Substitutions in a minibinder against ribosomal protein uS7c

Target, small ribosomal subunit protein uS7c: MSRRKLSKKRIFKKDPFYNNELIQIIINRIMKKGNKALARKIIYRSLKDIELVTKQDPIKIVEQAVSNVTPFVEIRSRRLGGSTTQIPVFINNERGVTLAIRWLFQASKNKAGNKYSIIKRLSSEIVNASNGMGEAIKKRDEMHRMAEANKTIVKYNVL

Starting binder, 63 residues: MDLEELKEELKGANPEEFVYYWDIFAKIFKNGKFPGKELTKEEADELIELYNKVMERFYEELR

The predicted pose of the binder on its target:
């Protein structure tokens, strides 16, 4: 069993501005590209940009953004008698936050006009999401809209 | 209706009633609370699992 202290070399009180569970979750989720140092750099620089632009605590902006993007329901496909049916499934907060983080990063990557760094694109998307706007919010709304449209199971299978 | 009554009603729901429970559960999970009560994480997870289990039962019966 690895000691936690040996597996993390820079978790002092994590600097005084970023000792937050959500920030750690975000770093872990984007680290799937095999580069934890790059993931940290992107996130911490985006937080600095958020602070500069909003003049507010960037941790609170990120918390608000993730909360706004977090769905409480998602659509899952299920095969019924040879056809594919979309069914709504309520999801717990852990799954919802995972989706929210994914959508925030997908939105920042999809905005890749070559004129802005990934850091600026991510900070802008997070600020927009904290205000209830942006591509990640649109994705959450689309998921909720699809769930609402499919809430009656009889509608698609017998008539 | 309290939380335990909702659970018992949901267990016996039929497909036509399910839309009614959808609207109730959507409000609960959007707001993070049951009327007059904040849900703990464990209570919310239990409700989610119960709802999804009942829904899966309906879809299995259509199979």
């Amino acid at each position: 069993m690895s000691r936690r202290k040996l597996s993390k070399k820079r978790i002092f009180k994590k600097d005084p501005f970023y000792n937050n569970e959500l920030i750690q979750i975000i770093i872990n989720r984007i680290m799937k590209k095999g580069n934890k140092a790059l993931a940290r750099k992107i996130i911490y620089r985006s937080l600095k940009d958020i602070e500069l632009v909003t003049k507010q605590d960037p941790i609170k902006i990120v918390e608000q953004a993730v909360s706004n993007v977090t769905p409480f329901v998602e659509i899952r496909s299920r095969r019924l008698g040879g056809s594919t049916t979309q069914i709504p499934v309520f999801i717990n907060n852990e799954r919802g936050v995972t989706l929210a983080i994914r959508w925030l990063f997908q939105a920042s990557k999809n905005k890749a006009g070559n004129k802005y760094s990934i850091i600026k694109r991510l900070s802008s998307e997070i600020v927009n999401a904290s205000n209830g706007m942006g591509e990640a919010i649109k994705k959450r709304d689309e998921m909720h809209r699809m769930a609402e449209a499919n809430k009656t199971i009889v509608k698609y299978n017998v008539l | 209706m309290d939380l335990e009554e909702l659970k018992e009603e949901l267990k016996g729901a039929n497909p036509e009633e399910f839309v009614y429970y959808w609207d109730i559960f959507a409000k609960i999970f959007k707001n993070g609370k049951f009327p007059g009560k904040e849900l703990t994480k464990e209570e919310a997870d239990e409700l989610i699992e119960l709802y999804n289990k009942v829904m899966e039962r309906f879809y299995e019966e259509l199979r």

The site centred on a target strand carrying Ile87, Pro88 and Phe90, with Phe72 nearby. It also took in Arg78 and Leu80, and a stretch near the target's C-terminus including Ala147, Glu148, Lys151 and Ile153. The starting binder covered it with helices 2 and 3. Binder Trp22, Phe25, Ala26, Phe29, Ile48 and Tyr51 surrounded target Phe90, while binder Asp23 and Glu56 formed salt bridges with target Lys151 and Arg78, respectively.

All structures and changes in binding described here were computed, and none was checked by experiment. Each mutant was made from, and compared with, the baseline, meaning the best design up to that point.

1. Tyr51 to Trp left predicted affinity about the same, and the substitution was not kept. Either ring at this helix 3 position lay against target Phe90. Binder Phe18 gained a contact with target Val154, but binder Asn52 lost its hydrogen bond to the Phe90 backbone, so the changes may have cancelled.

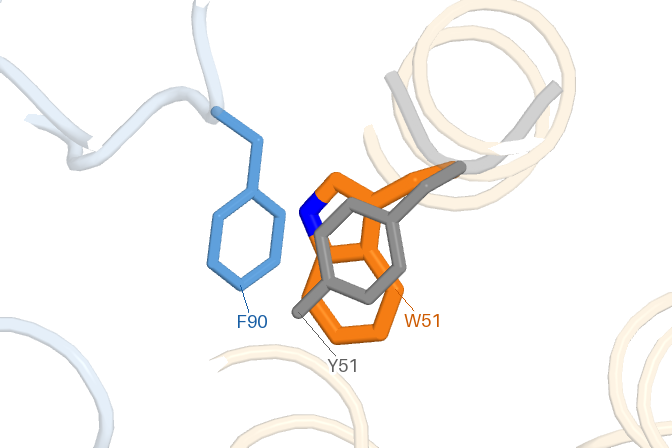
Tyr51 to Trp beside target Phe90, with the old side chain gray, the new one orange and the target blue. In every panel, a dashed line is a polar contact in that particular model; the discussion ignores those that don't recur across predictions.

2. Trp22 to Leu was predicted to weaken binding greatly. From helix 2, the tryptophan had reached target Phe90, Ala147, Glu148 and Lys151, whereas the mutant could not be placed reliably on the target. Leucine is hydrophobic too, but probably lacked the broad, flat surface needed to span these residues.

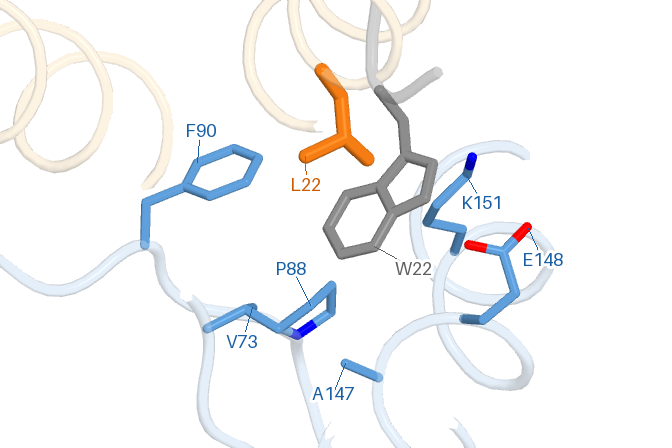
Trp22 to Leu among target Phe90, Ala147, Glu148 and Lys151.

3. Trp22 to Glu, Asp45 to Glu and Asn52 to Met together ranked far worse, with no dependable model of the complex. Glu22 would put a negative charge near target Phe90 and Glu148, and Met52 could not replace the asparagine's hydrogen bond to the Phe90 backbone. Binder Asp45 had only grazed target Asn92. Losing the ring at position 22 may have been enough alone.

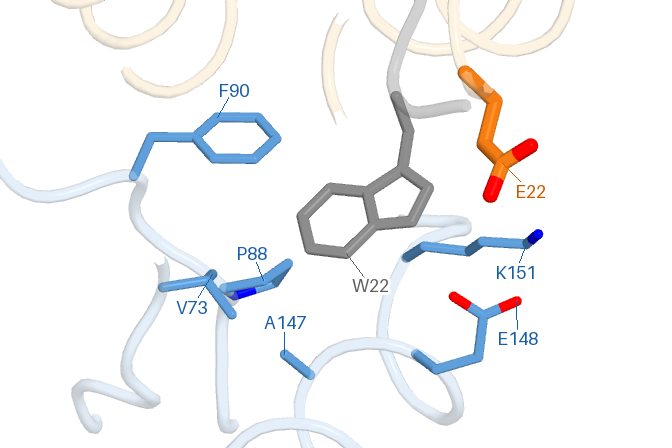
Trp22 to Glu, overlaid on the earlier pose, near target Phe90, Glu148 and Lys151.

4. Phe58 to His performed on a par with the baseline in silico and was not carried forward. Neither side chain at this helix 3 position touched the target consistently, which may explain the tolerance. Binder Val19 lost its contact with target Lys151 at no evident cost.

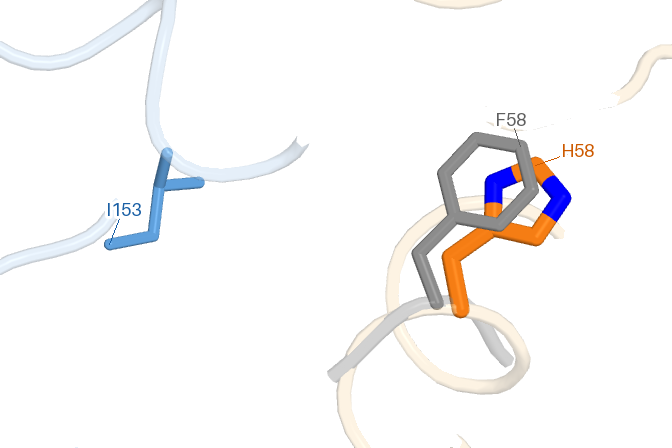
Phe58 to His near target Ile153.

5. Lys41 to Tyr was predicted to strengthen binding, and this mutant became the baseline. The lysine, at the start of helix 3, had only brushed target Glu94, while the tyrosine rested against target Asn93. A rigid ring probably offered this edge of the site a better packing surface than a flexible, charged chain.

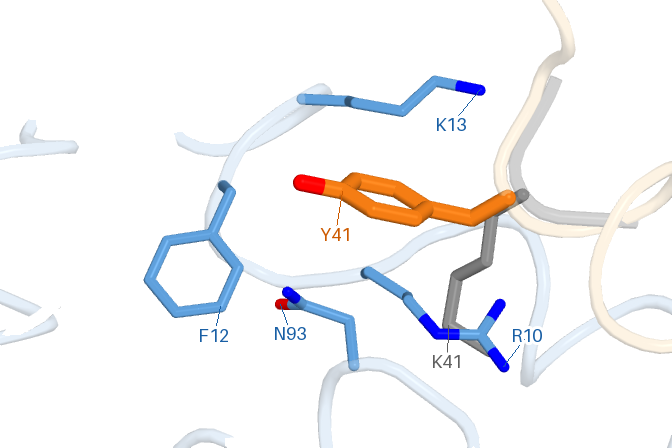
Lys41 to Tyr, with the old binder overlaid on the new pose, near target Arg10, Phe12 and Asn93.

6. Asp45 to Pro underperformed badly in silico. The aspartate had scarcely met target Asn92, so a lost contact hardly explained why no reliable complex emerged. Proline lacks the backbone amide hydrogen used in helical hydrogen bonding, and it plausibly distorted helix 3.

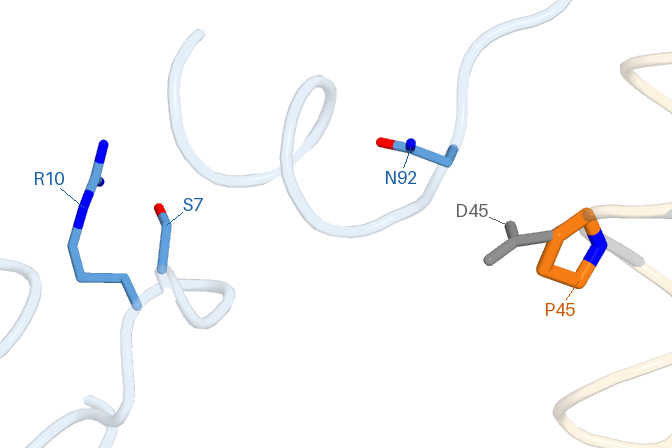
Asp45 to Pro near target Ser7, Arg10 and Asn92.

7. With Glu16 to Ala and Trp22 to Leu, predicted affinity was much lower, and the binder's placement was uncertain. Glu16, in a binder loop, had made no lasting contact. In this baseline Trp22 had touched target Val73, Pro88, Phe90, Ala147 and Lys151 and hydrogen-bonded to Glu148. Mutant 2 suggested that the leucine was sufficient to cause the loss.

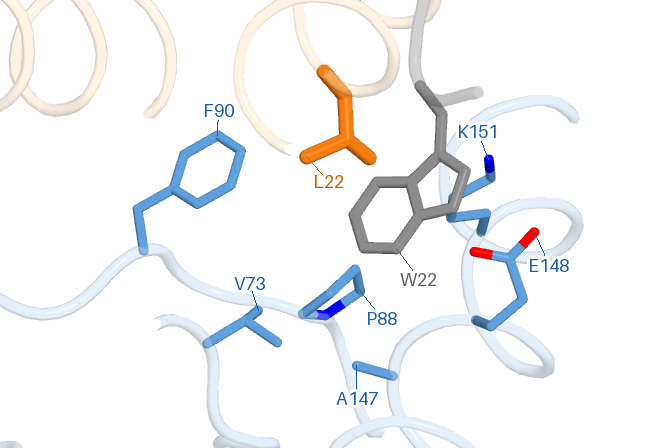
Trp22 to Leu among target Val73, Pro88, Phe90 and Glu148.

8. Ile48 to Thr ranked worse. This helix 3 position kept its contact with target Phe90 and exchanged target Asn92 for Ile91. Binder Asp45 gained packing with Asn92 and a hydrogen bond to the target Asn93 backbone, but these did not compensate. The smaller, more polar threonine probably covered Phe90 less well.

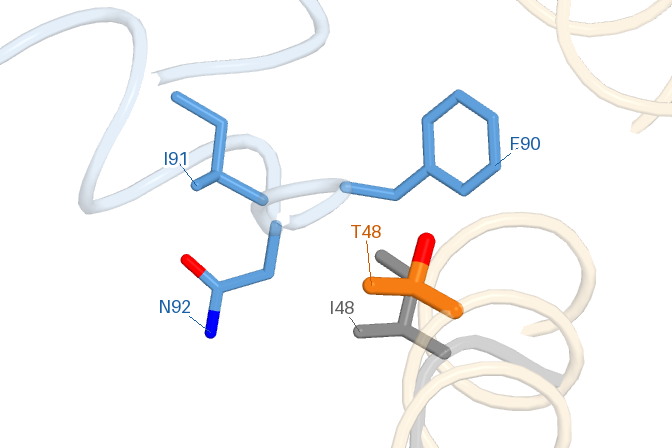
Ile48 to Thr beside target Phe90, Ile91 and Asn92.

9. Val19 to Tyr with Trp22 to Phe outperformed the baseline in silico, and both substitutions were kept. Phe22 retained target Pro88, Phe90, Ala147 and Lys151 and lay against Glu148 without the former hydrogen bond, suggesting that the ring mattered more than that bond. Tyr19, also in helix 2, kept target Lys151 but lost Thr152. The binder shifted, bringing its Pro15 and Phe18 onto target Ile153 and moving its Ala26 from target Phe90 to Phe72. Neither substitution could be credited separately.

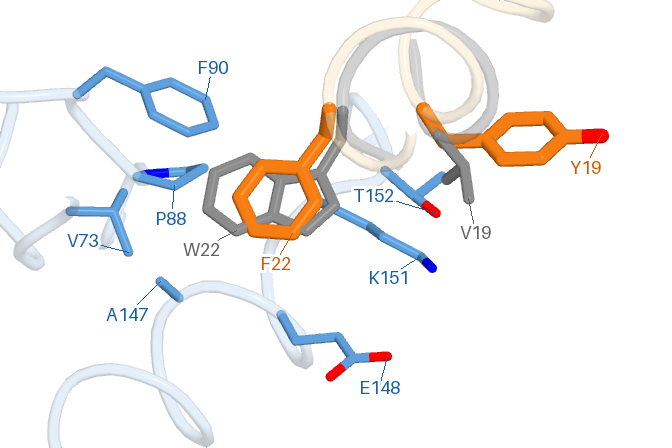
Trp22 to Phe and Val19 to Tyr, with the old binder overlaid on the new pose, near target Phe90, Lys151 and Thr152.

10. Asp23 to Glu with Tyr59 to His was predicted to weaken binding sharply. Glu23 behaved like the aspartate, pairing with target Lys151 while lying near the like-charged Glu148. In helix 3, His59 kept target Leu80 and Ile87 but lost the tyrosine's contacts with Arg78 and Ile153. The binder moved, and its Pro15 also left Ile153. The smaller ring seemed the likelier cause.

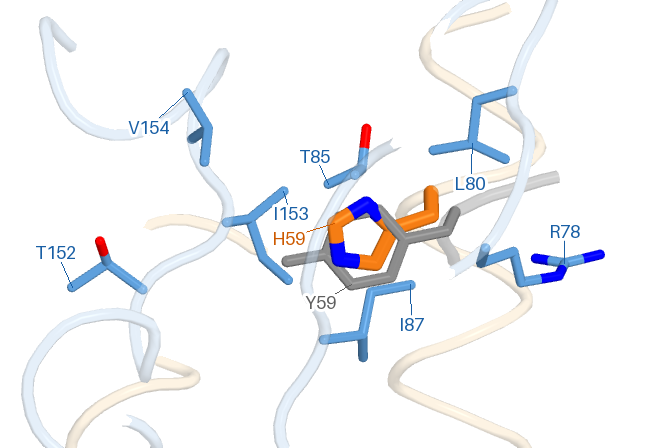
Tyr59 to His among target Arg78, Leu80, Ile87 and Ile153.

11. Phe29 to Ala with Glu56 to Arg ranked far worse. In helix 2, Ala29 still touched target Phe72 and Phe90 but no longer reached Phe12. Arg56 replaced a salt bridge to target Arg78 with a like charge that hardly touched it, and as the binder shifted, its Glu60 lost a bridge to Arg78 too. Both reduced packing and repulsion may have contributed.

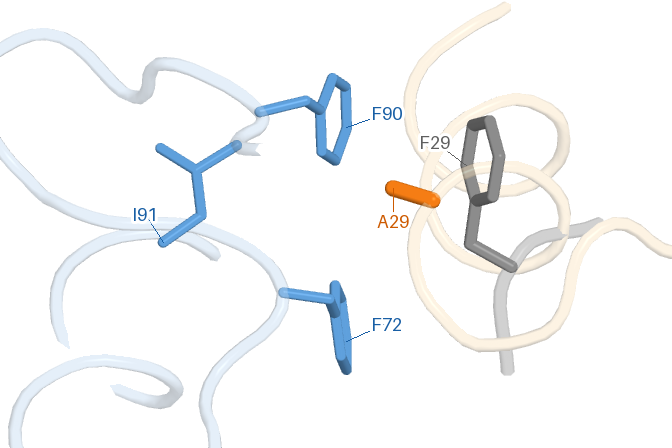
Phe29 to Ala, with the old binder overlaid on the new pose, near target Phe72, Phe90 and Ile91.

12. For Phe29 to Gly with Tyr41 to Ile, predicted affinity was far lower. Phe29 had contacted target Phe12, Phe72 and Phe90, whereas glycine only skimmed Phe72. Ile41 kept target Asn93 but lost the tyrosine's contact with Phe12. The binder settled differently, with its Pro15 and Phe18 off target Ile153. Lost aromatic packing was a plausible cause, though this mutant did not separate the substitutions.

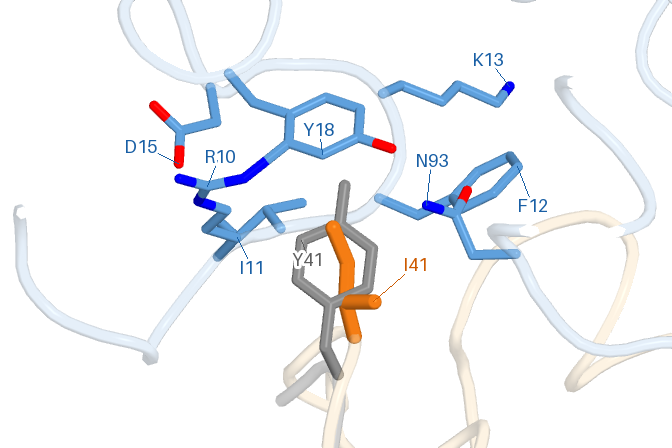
Tyr41 to Ile near target Arg10, Phe12, Tyr18 and Asn93.

13. Glu16 to His, Phe22 to His and Glu38 to Gln together underperformed by a wide margin in silico, giving no trustworthy complex. In the binder's loops, Glu16 had grazed target Lys155 and Glu38 had rested on target Ile11. Histidine at 22, although aromatic, is smaller and more polar than phenylalanine and may have suited target Pro88 and Phe90 poorly, but its effect was not isolated.

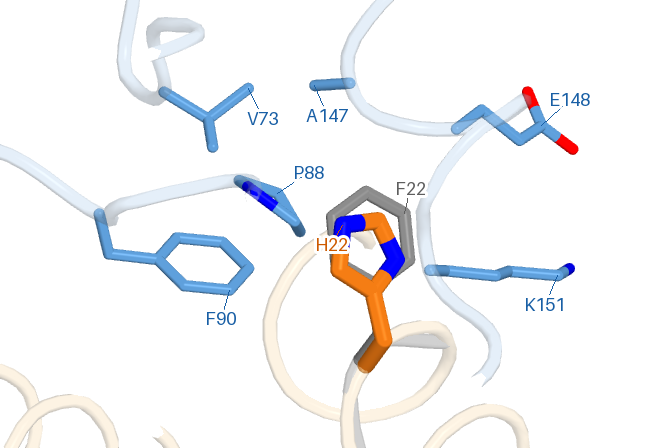
Phe22 to His, overlaid on the earlier pose, among target Pro88, Phe90, Ala147 and Lys151.

14. Ala26 to Val, Leu39 to Lys and Ile48 to Glu ranked far worse as a set, and no binding position was predicted with confidence. Glu48 would put a charge where isoleucine had covered target Phe90 and Asn92. Val26 might have crowded target Phe72, and Lys39 added charge to a loop lightly touching target Ile11 and Phe12. Any of these could have contributed.

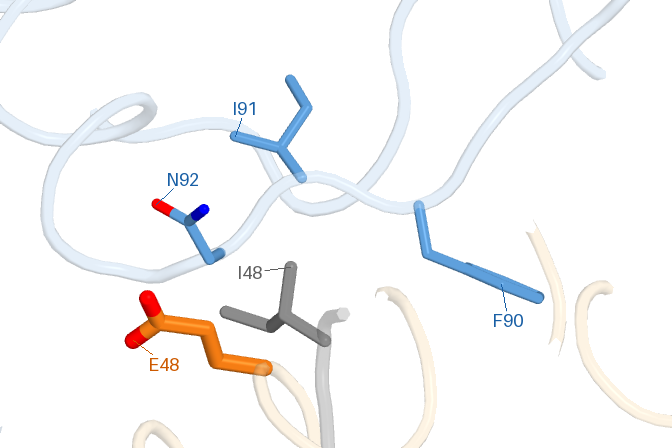
Ile48 to Glu beside target Phe90, Ile91 and Asn92.

15. With Gly32 to His, Tyr41 to Ile and Asp45 to Tyr, predicted affinity was higher, and all three entered the baseline. Loop residue His32 lay against target Phe12, Lys13 and Lys14, where glycine had hardly reached Phe12. Ile41 traded target Phe12 and Asn93 for Arg10 and Tyr18, making a backbone-to-backbone hydrogen bond with Arg10. Tyr45 turned a marginal contact with target Asn92 into packing and hydrogen-bonded to the Asn93 backbone. The wider coverage probably helped, with Tyr45 perhaps taking over the role of Tyr41 at Asn93.

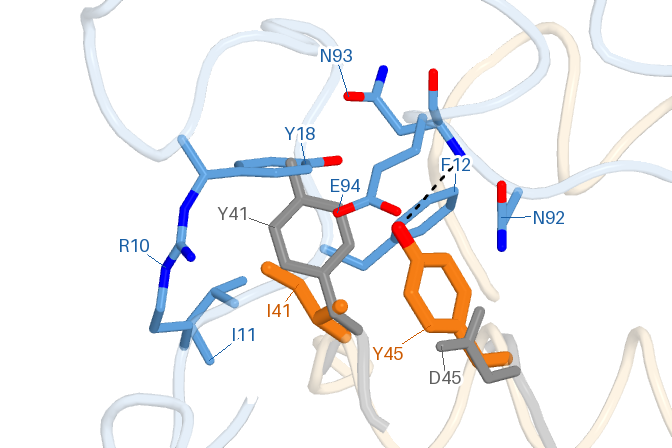
Tyr41 to Ile and Asp45 to Tyr near target Arg10, Tyr18, Asn92 and Asn93.

16. Phe29 to Gly alone was predicted to weaken binding greatly. Contacts with target Phe12, Phe72 and Phe90 shrank to a light touch on Phe72. The binder shifted, its His32 losing target Phe12 and its Phe22 losing target Ala147. Glycine probably left a gap in the aromatic cluster and may have loosened helix 2, which could also account for mutant 12.

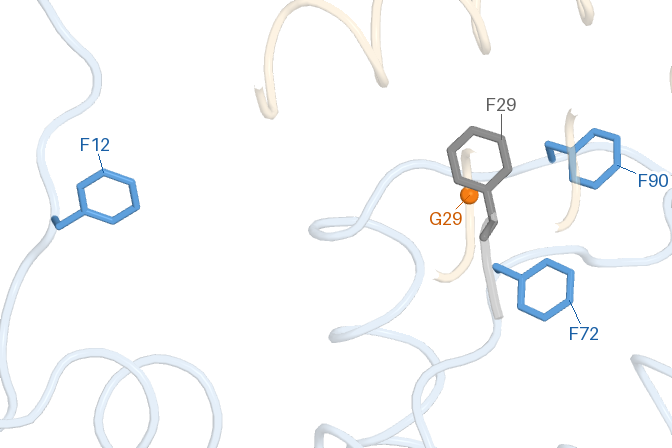
Phe29 to Gly among target Phe12, Phe72 and Phe90.

17. Tyr19 to Arg, Lys30 to Pro and Tyr51 to Lys together ranked far worse, leaving the complex poorly defined. The original residues had contacted target Lys151, Phe72 and Phe90, respectively. Each substitution carried a possible cost: repulsion between Arg19 and Lys151, a proline within helix 2, and a charge in place of a ring against Phe90.

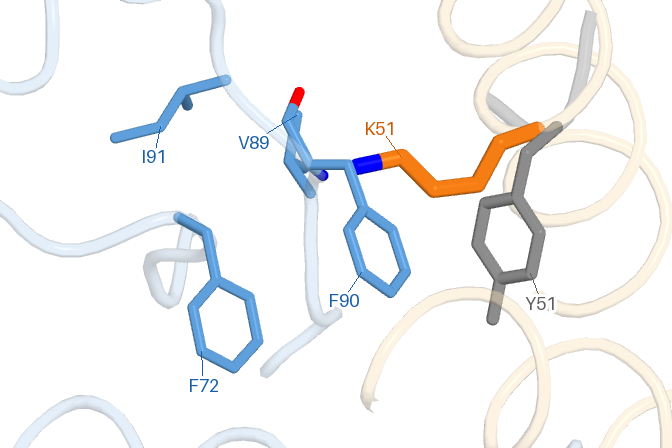
Tyr51 to Lys, overlaid on the earlier pose, near target Phe72, Val89 and Phe90.

18. His32 to Gly with Tyr59 to Leu underperformed heavily in silico. Gly32 gave up the contacts with target Phe12, Lys13 and Lys14. Leu59 kept target Leu80 and Ile87 but lost Arg78, Ile153 and a hydrogen bond to the Val154 backbone. The resemblance to mutant 10 suggested that tyrosine's reach mattered, although position 59 was never changed alone.

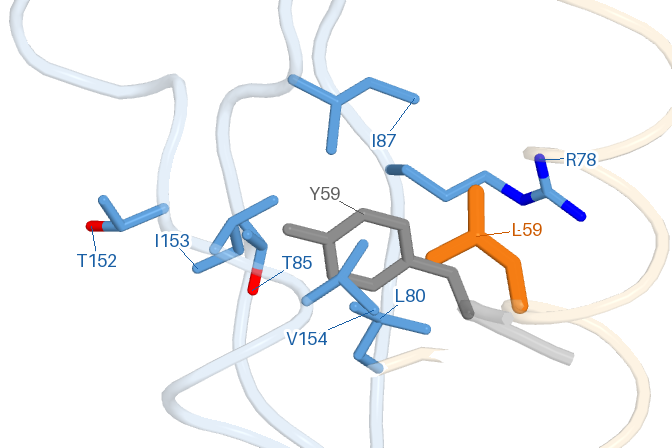
Tyr59 to Leu among target Arg78, Leu80, Ile87, Ile153 and Val154.

The best design was mutant 15, which ranked far better than the start. It carried Val19 to Tyr, Trp22 to Phe, Gly32 to His, Lys41 to Ile (by way of Tyr) and Asp45 to Tyr.

Final binder: MDLEELKEELKGANPEEFYYYFDIFAKIFKNHKFPGKELTIEEAYELIELYNKVMERFYEELR

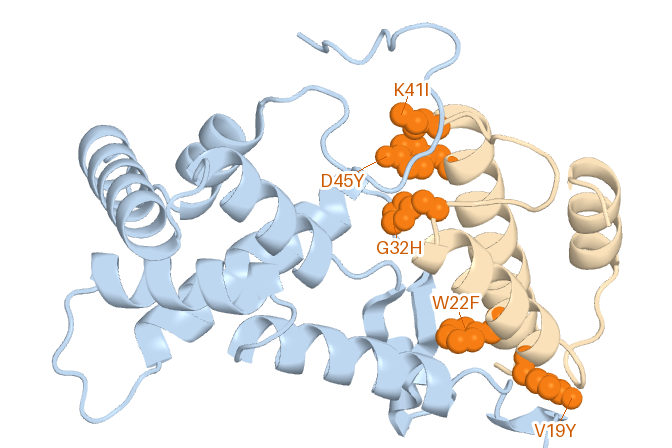
The final complex, with the target pale blue, the binder pale orange and side chains that differ from the start as orange spheres.

Overall, the predictions favored a hydrophobic, largely aromatic surface around target Phe90. Binder position 22 did best with Phe or Trp, bridging to target Ala147 and Lys151. Position 29 favored Phe among target Phe12, Phe72 and Phe90, position 48 favored Ile over Thr, and position 51 accepted Tyr or Trp.

Around that core, the evidence came mostly from combined substitutions. The predictions favored Tyr at 59, reaching from target Arg78 to Ile153, and the best design kept acidic residues at 56 and 60 opposite target Arg78 and at 23 opposite target Lys151. Gains came with the binder's Tyr19 and Phe22 pair, and with extending its edge through His32, Ile41 and Tyr45 toward the target's N-terminal loop, Asn92 and Asn93. The changes to avoid, by these predictions, were small or charged side chains in the aromatic core, leucine in place of the ring at 22, proline within the contacting helices, and probably a positive charge at 56.